Side-chain changes in a nanobody against a fission yeast EH domain

The surface this nanobody covers is made of short helices and an adjoining loop. The helices present a patch of aromatic and aliphatic side chains bordered by acidic ones, while the loop is polar, with aspartate, asparagine and serine. The surface belongs to an EH domain of the uncharacterized calcium-binding protein C800.10c from Schizosaccharomyces pombe.

Target sequence: DLTSFCQLFSNVDKAHKGYVSGSEAYSFFLASKLPEDVLAQIWDLSDTNSNGKLNIGEFCISLYLIKLKLSGKELPKVLPSSMLSSVAPL

Starting nanobody: EVQLLESGGGLVQPGGSLRLSCAASGFTISNALMSWVRQAPGKGPEWVSGISPFTGRTYYADSVKGRFTISRDNSKNTLYLQMNSLRAEDTAVYYCAKEKYLFPFGEFEYRGQGTLVTVSS

Predicted complex (target, then binder):
Amino acid sequence: DLTSFCQLFSNVDKAHKGYVSGSEAYSFFLASKLPEDVLAQIWDLSDTNSNGKLNIGEFCISLYLIKLKLSGKELPKVLPSSMLSSVAPL
Amino acid sequence: EVQLLESGGGLVQPGGSLRLSCAASGFTISNALMSWVRQAPGKGPEWVSGISPFTGRTYYADSVKGRFTISRDNSKNTLYLQMNSLRAEDTAVYYCAKEKYLFPFGEFEYRGQGTLVTVSS
Repeated sequence: DLTSFCQLFSNVDKAHKGYVSGSEAYSFFLASKLPEDVLAQIWDLSDTNSNGKLNIGEFCISLYLIKLKLSGKELPKVLPSSMLSSVAPL
Repeated sequence: EVQLLESGGGLVQPGGSLRLSCAASGFTISNALMSWVRQAPGKGPEWVSGISPFTGRTYYADSVKGRFTISRDNSKNTLYLQMNSLRAEDTAVYYCAKEKYLFPFGEFEYRGQGTLVTVSS
């Protein structure tokens, strides 16, 4: 649900910078109860610009990957192009 | 005891290159999120580059992307920053830093003494 993901992004990016740092996302990621090494892998996949922060599209990818892992599924080795296109308009 | 010892700074002309080194002891650098942070005179710290634990995926601030390359040599427990196409605005003290956590950039638990890079004609 993209609308709820955008609302969550706004709650984390309180200064409305258009991105969240790892420190801003940290408590949110830890609330998933996933191990820190798994969260680090999710971060690495999500930060598609490799700039140490997540814009709204990358943040949505991270939420999807958290949900995927919580459902017992394995993380992809590379993000599918369909996933990248679905967040590109954001 | 964790120690980080930077070296390789100096005076260089615009357009030049420098390679910074950071010898780490007291921990294994491939198990940590390692970063380079710089602080220009009169400014706050600016994150420059990072290398993730285990996979070694590299990250760069937009201001340095395409010009700087972070790397590590796990056998020497040493982090590097290759800086090319240097500009006056790159003038700063450069610090090697161990991040507190495995993925958030910006909360450093240890850093070295720094090495000064001056880019000046």

Residues are numbered sequentially along each chain, without an antibody numbering scheme. All structures and binding effects here are model predictions, and experiments might show something different.

In the starting design, the binder's CDR3 loop covers the hydrophobic patch, with F103 against target Y26, F29, L39, A40 and W43. From CDR2, S52, R57 and Y59 hydrogen bond to target D44, while framework residues W47, Y60 and K65 meet the target loop from N49 to N51. Each candidate changes the reference, meaning the best binder so far, and is compared with it.

What happens with L to H at position 102, in CDR3?

Result: The change is predicted to be neutral, and the reference stays. Leucine rests against target E36 and hydrogen bonds to it through the backbone, whereas histidine only grazes E36, D37 and A40. Small shifts elsewhere, such as binder Y101 reaching target L30, may compensate.

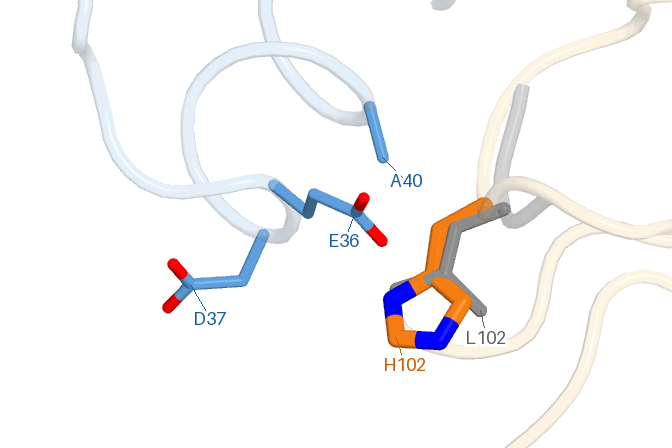
L to H at position 102, with the old side chain in gray, the new one in orange, and target E36, D37 and A40 in blue. Throughout, dashed lines are the polar contacts of just the one model drawn; the text goes by what most predictions agree on, which may be fewer bonds.

How does S to R at position 52 fare alongside L to M at position 102?

Result: This candidate is expected to be a weaker binder and is dropped. The original residues hydrogen bond to target D44 and E36 respectively, but the new complex cannot be modelled reliably. Arginine may be too long for the serine's place despite its complementary charge, though either change could be responsible.

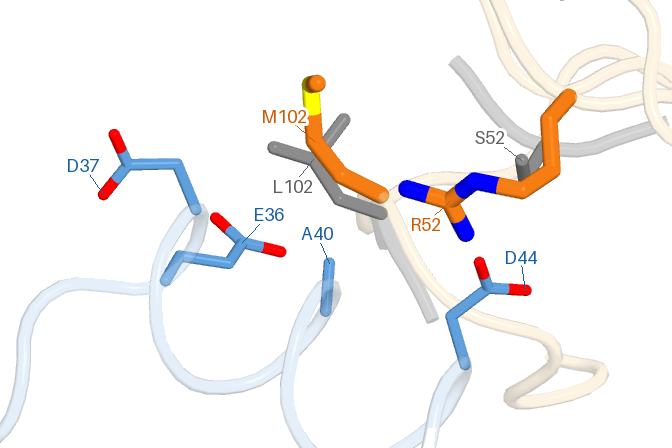
S to R at position 52 and L to M at position 102, with target E36, D37, A40 and D44.

What does R to K at position 57, in CDR2, do?

Result: It is predicted to be beneficial, and K57 enters the reference. Lysine keeps arginine's contact with target D44 and its hydrogen bond to that residue's backbone, then adds a bond to the backbone of target D47 and contact with S50. Both side chains are positive, so the gain probably reflects how the compact amine fits among the backbone carbonyls.

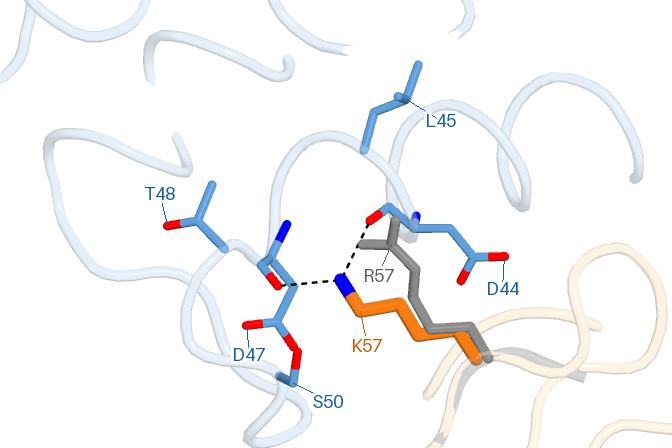
R to K at position 57, with target D44, D47 and S50.

What about Y to F at position 101, in CDR3?

Result: A much weaker binder is expected, so tyrosine stays. In the reference it lies against target Y26 and E36. Phenylalanine lacks only the hydroxyl, yet the binder's placement becomes uncertain. The contacts do not explain so large an effect.

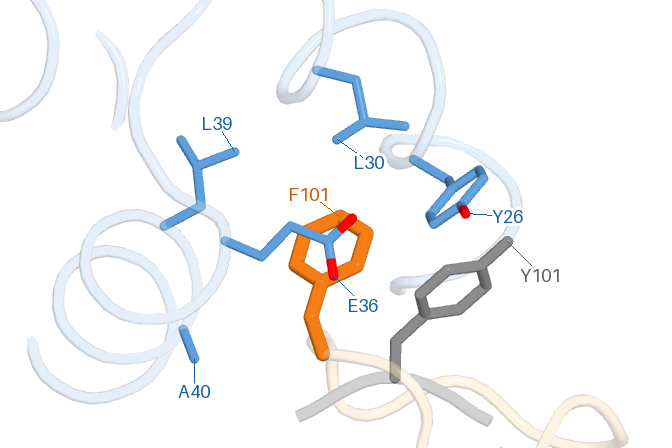
Y to F at position 101, with target Y26, L30 and E36.

How do S to N at position 52 and K to Y at position 57 work together?

Result: The pair is predicted to be strongly deleterious and is set aside. Binder S52 and K57 both hydrogen bond to target D44, and no dependable arrangement emerges for their replacements. Added bulk or the loss of a positive charge beside acidic residues could be the cause.

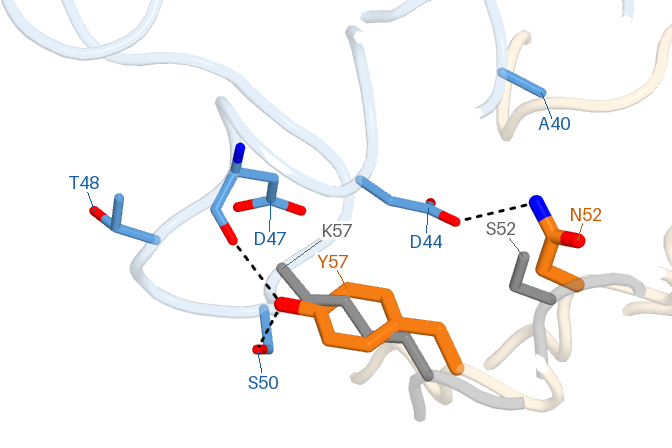
S to N at position 52 and K to Y at position 57, with target D44, D47 and S50.

What if S to N at position 52 comes with Y to Q at position 59?

Result: Predicted binding is much weaker, and the reference holds. Both original residues hydrogen bond to target D44, and the tyrosine also lies against target W43, D47, S50 and G52. The new geometry is unresolved. Amides can donate hydrogen bonds too, but may not match the original reach or replace the ring's broad face.

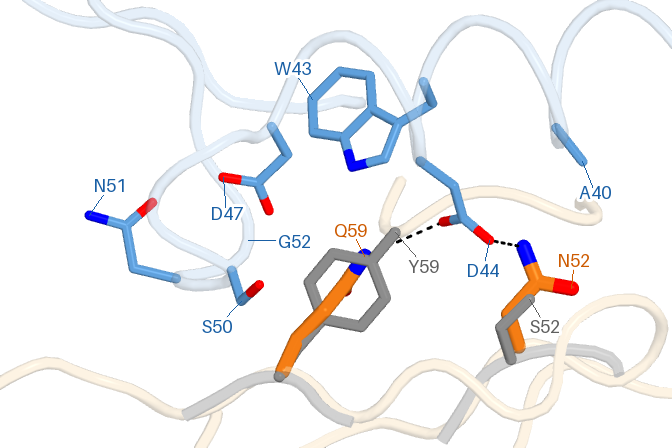
S to N at position 52 and Y to Q at position 59, with target W43, D44, D47 and S50.

What comes of F to P at position 105, in CDR3?

Result: The change is predicted to be deleterious and is not kept. Phenylalanine covers target G22, S23 and Y26, while proline meets only target G52, and binder Y101 loses touch with target E36. A smaller surface and a more constrained backbone may both contribute.

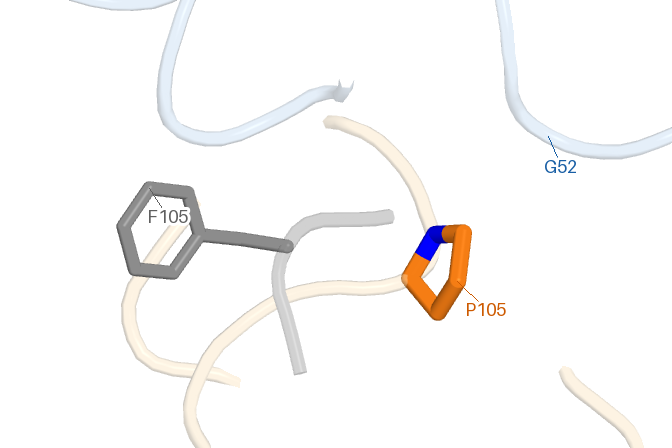
F to P at position 105, with target G52 and the old binder laid onto the new pose.

How about S to T at position 52 with Y to W at position 101?

Result: This candidate is expected to be a much weaker binder, and neither change carries forward. Both enlarge a contacting side chain, the serine at target D44 and the tyrosine at target Y26 and E36. Crowding is plausible, but there is no trustworthy structure to confirm it.

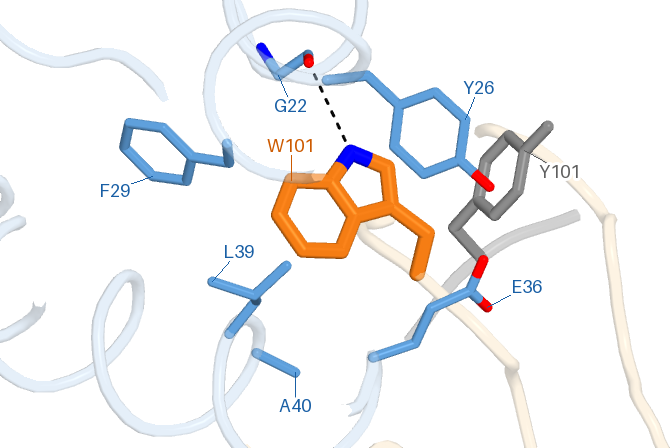
Y to W at position 101, with target Y26, F29 and E36.

What follows from S to L at position 52 and F to L at position 54, both in CDR2?

Result: Together they are predicted to be strongly deleterious and are discarded. Leucine cannot make the serine's side-chain hydrogen bond to target D44, whereas binder F54 only skims target D37 to begin with. That makes position 52 the likelier cause, although the changes are not separated and the binding mode is unclear.

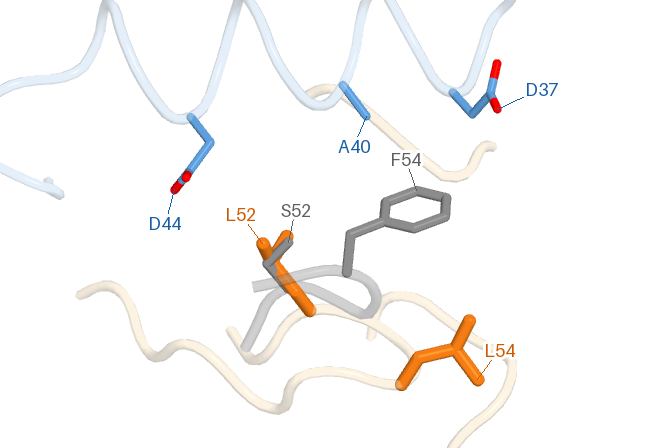
S to L at position 52 and F to L at position 54, with target D37, A40 and D44.

What is the effect of T to R at position 55, in CDR2?

Result: Predicted binding is about the same, so threonine remains. Its hydrogen bond to target D44 disappears, and arginine finds no lasting partner. This bond seems dispensable, perhaps because other CDR2 residues already engage the aspartate.

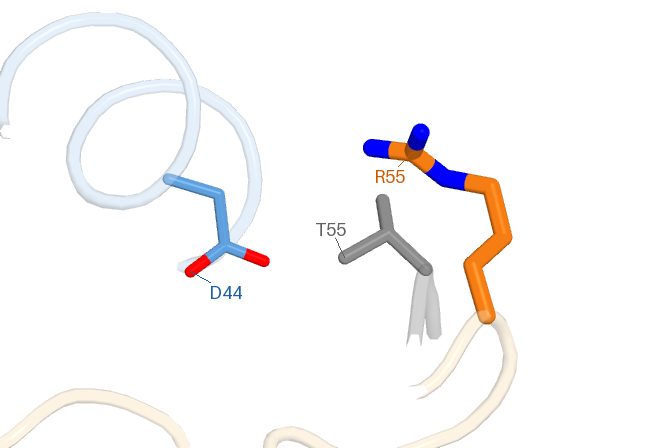
T to R at position 55, with target D44.

How does the binder respond to P to V at position 104, in CDR3?

Result: It is expected to be a much stronger binder and becomes the reference. Proline contacts target W43 and G52, with a main-chain hydrogen bond to target G22. Valine instead nestles against target G22, S23 and Y26. Binder F105 now reaches target W43, and binder K57 and E107 gain hydrogen bonds to target S50 and S23 respectively, though binder Y101 leaves target E36. Removing proline's constraint may let the whole loop settle better.

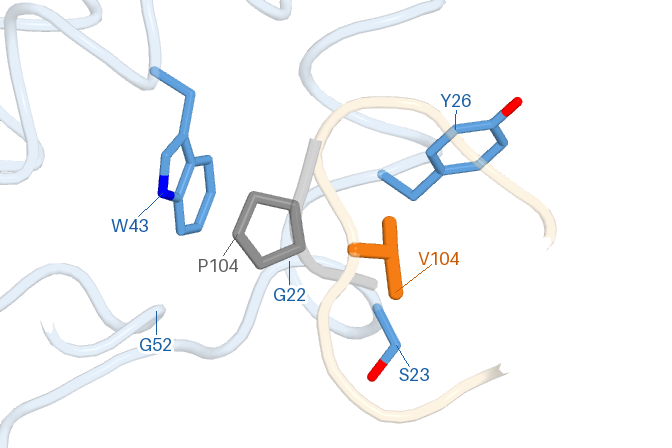
P to V at position 104, with target G22, S23, Y26, W43 and G52.

What does Y to L at position 59, in CDR2, bring?

Result: The change is predicted to be strongly deleterious, and tyrosine is retained. Tyrosine spans target W43, D47 and S50 and hydrogen bonds to D44, while leucine keeps only the S50 contact. Binder K57 also loses its bond to target S50, and binder F105 parts from target W43. Hydrophobicity alone appears insufficient here.

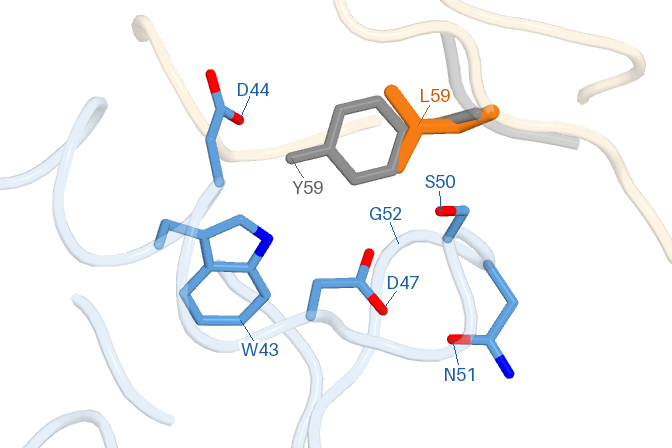
Y to L at position 59, with target W43, D44, D47 and S50.

And Y to F at position 59 with E to Q at position 107, in CDR3?

Result: A much weaker binder is expected, leaving the reference in place. Phenylalanine preserves the ring's contacts but cannot hydrogen bond to target D44. Glutamine only brushes target S23, where glutamate makes a hydrogen bond. These polar links probably matter, but their separate shares are unknown.

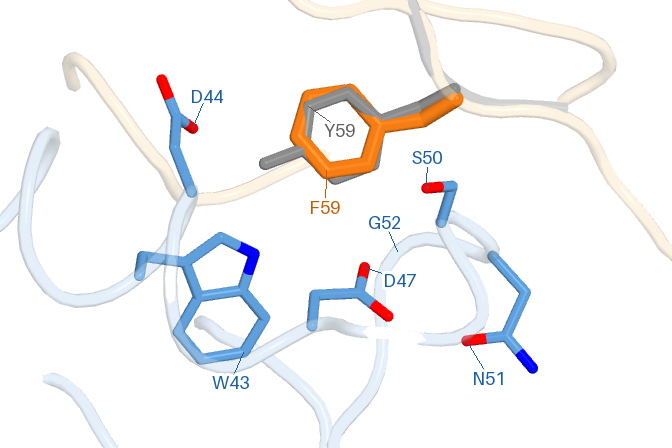
Y to F at position 59, with target W43, D44, D47 and S50.

What happens with F to V at position 103, in CDR3?

Result: This is predicted to be strongly deleterious and is not adopted. Valine still touches target Y26, A40 and W43, but misses F29, E36 and L39, which phenylalanine reaches. Binder L102, F105 and E107 lose contacts as well, suggesting that the large ring anchors its neighbours by filling the hydrophobic patch.

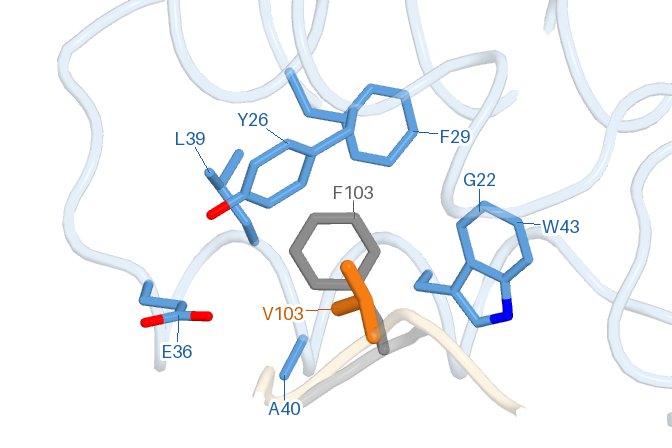
F to V at position 103, with target Y26, F29, L39, A40 and W43.

How does K to E at position 57 combine with F to M at position 103?

Result: The candidate is expected to bind much more weakly and is dropped. Its position on the target is uncertain. Glutamate may be repelled near target D44 and D47, where lysine donates hydrogen bonds, and flexible methionine may fill the hydrophobic patch less well than a ring. Either could account for the loss.

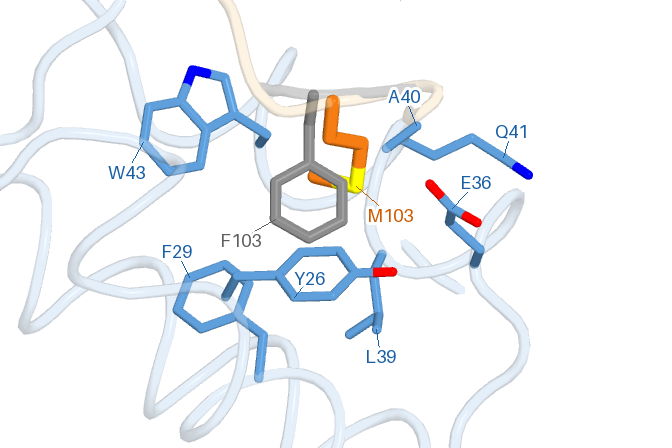
F to M at position 103, laid onto the earlier design's pose, with target Y26, F29, L39 and W43.

What about S to D at position 52 alone?

Result: The change is predicted to be strongly deleterious, so serine stays. A hydroxyl that bonds to target D44 gives way to a carboxylate, and no convincing complex emerges. Charge repulsion is plausible, but every candidate replacing this serine fares worse whatever its charge, so limited space may matter too.

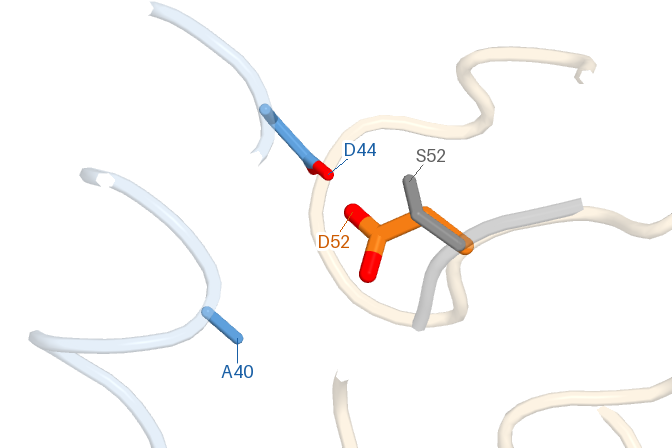
S to D at position 52, with target A40 and D44.

Where does Y to V at position 101 lead?

Result: The predicted effect is neutral, and the reference is unchanged. Valine keeps the contact with target Y26 and adds E36, while binder V104 slips off Y26. A ring seems unnecessary here. The earlier phenylalanine result comes from a loop that still has P104, which may or may not explain the contrast.

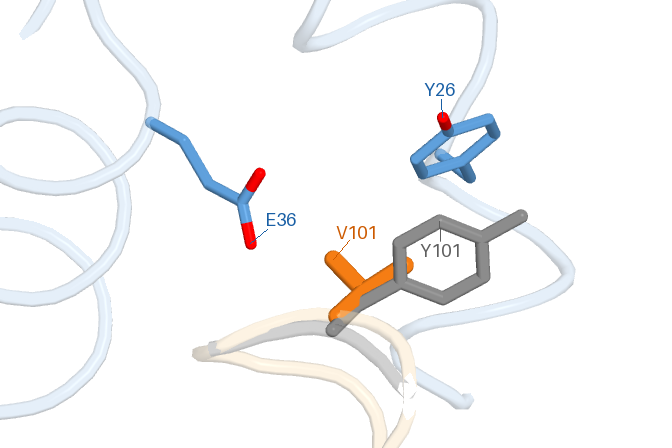
Y to V at position 101, with target Y26 and E36.

What does E to D at position 99, in CDR3, do?

Result: This candidate is expected to be a much weaker binder and is set aside. Neither residue has a persistent target contact. However, binder Y59 trades target W43 and D47 for G52, and binder Y60 loses its main-chain bond to target S50, even as binder L102 and F103 gain contacts. The effect looks indirect, perhaps arising from how glutamate supports the loop's shape.

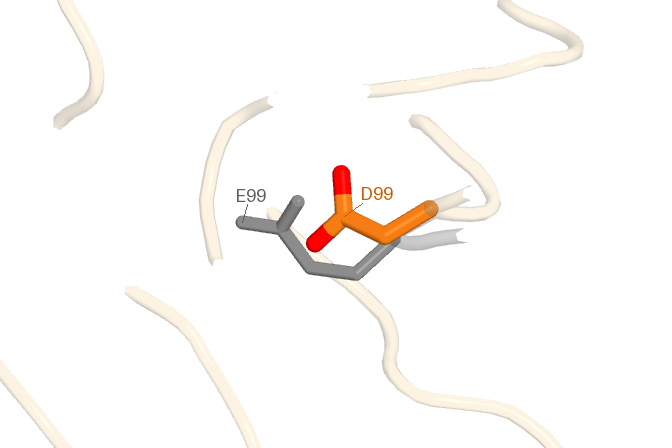
E to D at position 99, with no target residue near enough to draw.

How does T to Y at position 58, in CDR2, fare with Y to K at position 101?

Result: The pair is predicted to be beneficial, and both changes enter the reference. Position 58 only grazes target S50 before and after, and lysine lies against target Y26 as tyrosine does. A positive charge may suit this acidic surface, but the contacts do not explain the gain, and neither change can be credited alone.

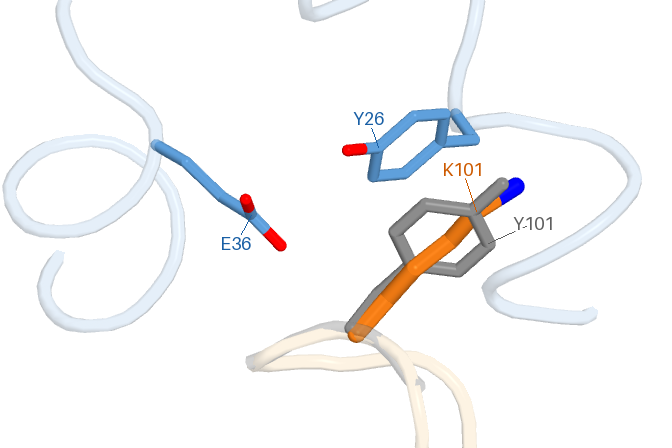
Y to K at position 101, with target Y26 and E36.

The best design overall carries R to K at position 57, T to Y at position 58, Y to K at position 101 and P to V at position 104. It is expected to be a much stronger binder than the start, and its interface is modelled with confidence.

Final nanobody: EVQLLESGGGLVQPGGSLRLSCAASGFTISNALMSWVRQAPGKGPEWVSGISPFTGKYYYADSVKGRFTISRDNSKNTLYLQMNSLRAEDTAVYYCAKEKKLFVFGEFEYRGQGTLVTVSS

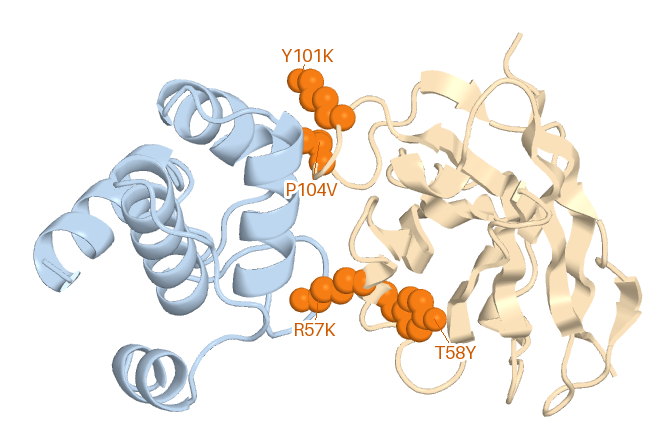
The whole final complex, with the target in pale blue, the binder in pale orange and the side chains that differ from the start as orange spheres.

Over this target's hydrophobic patch, the predictions favor a large aromatic side chain at binder position 103, followed by valine at 104 and phenylalanine at 105, with proline disfavored at both. Around target D44 and the adjoining loop, they favor a small serine at binder position 52, lysine at 57 to reach the backbone carbonyls, and tyrosine at 59 to supply both a ring and a hydroxyl.

Binder positions 55 and 102 appear more forgiving, while 101 is mixed, with lysine favored in the company of Y58. The predictions support keeping binder E99 and, less certainly, E107. They argue against shrinking the rings at 59 and 103 and, largely from paired changes, against a bigger side chain at 52 or a negative charge at 57.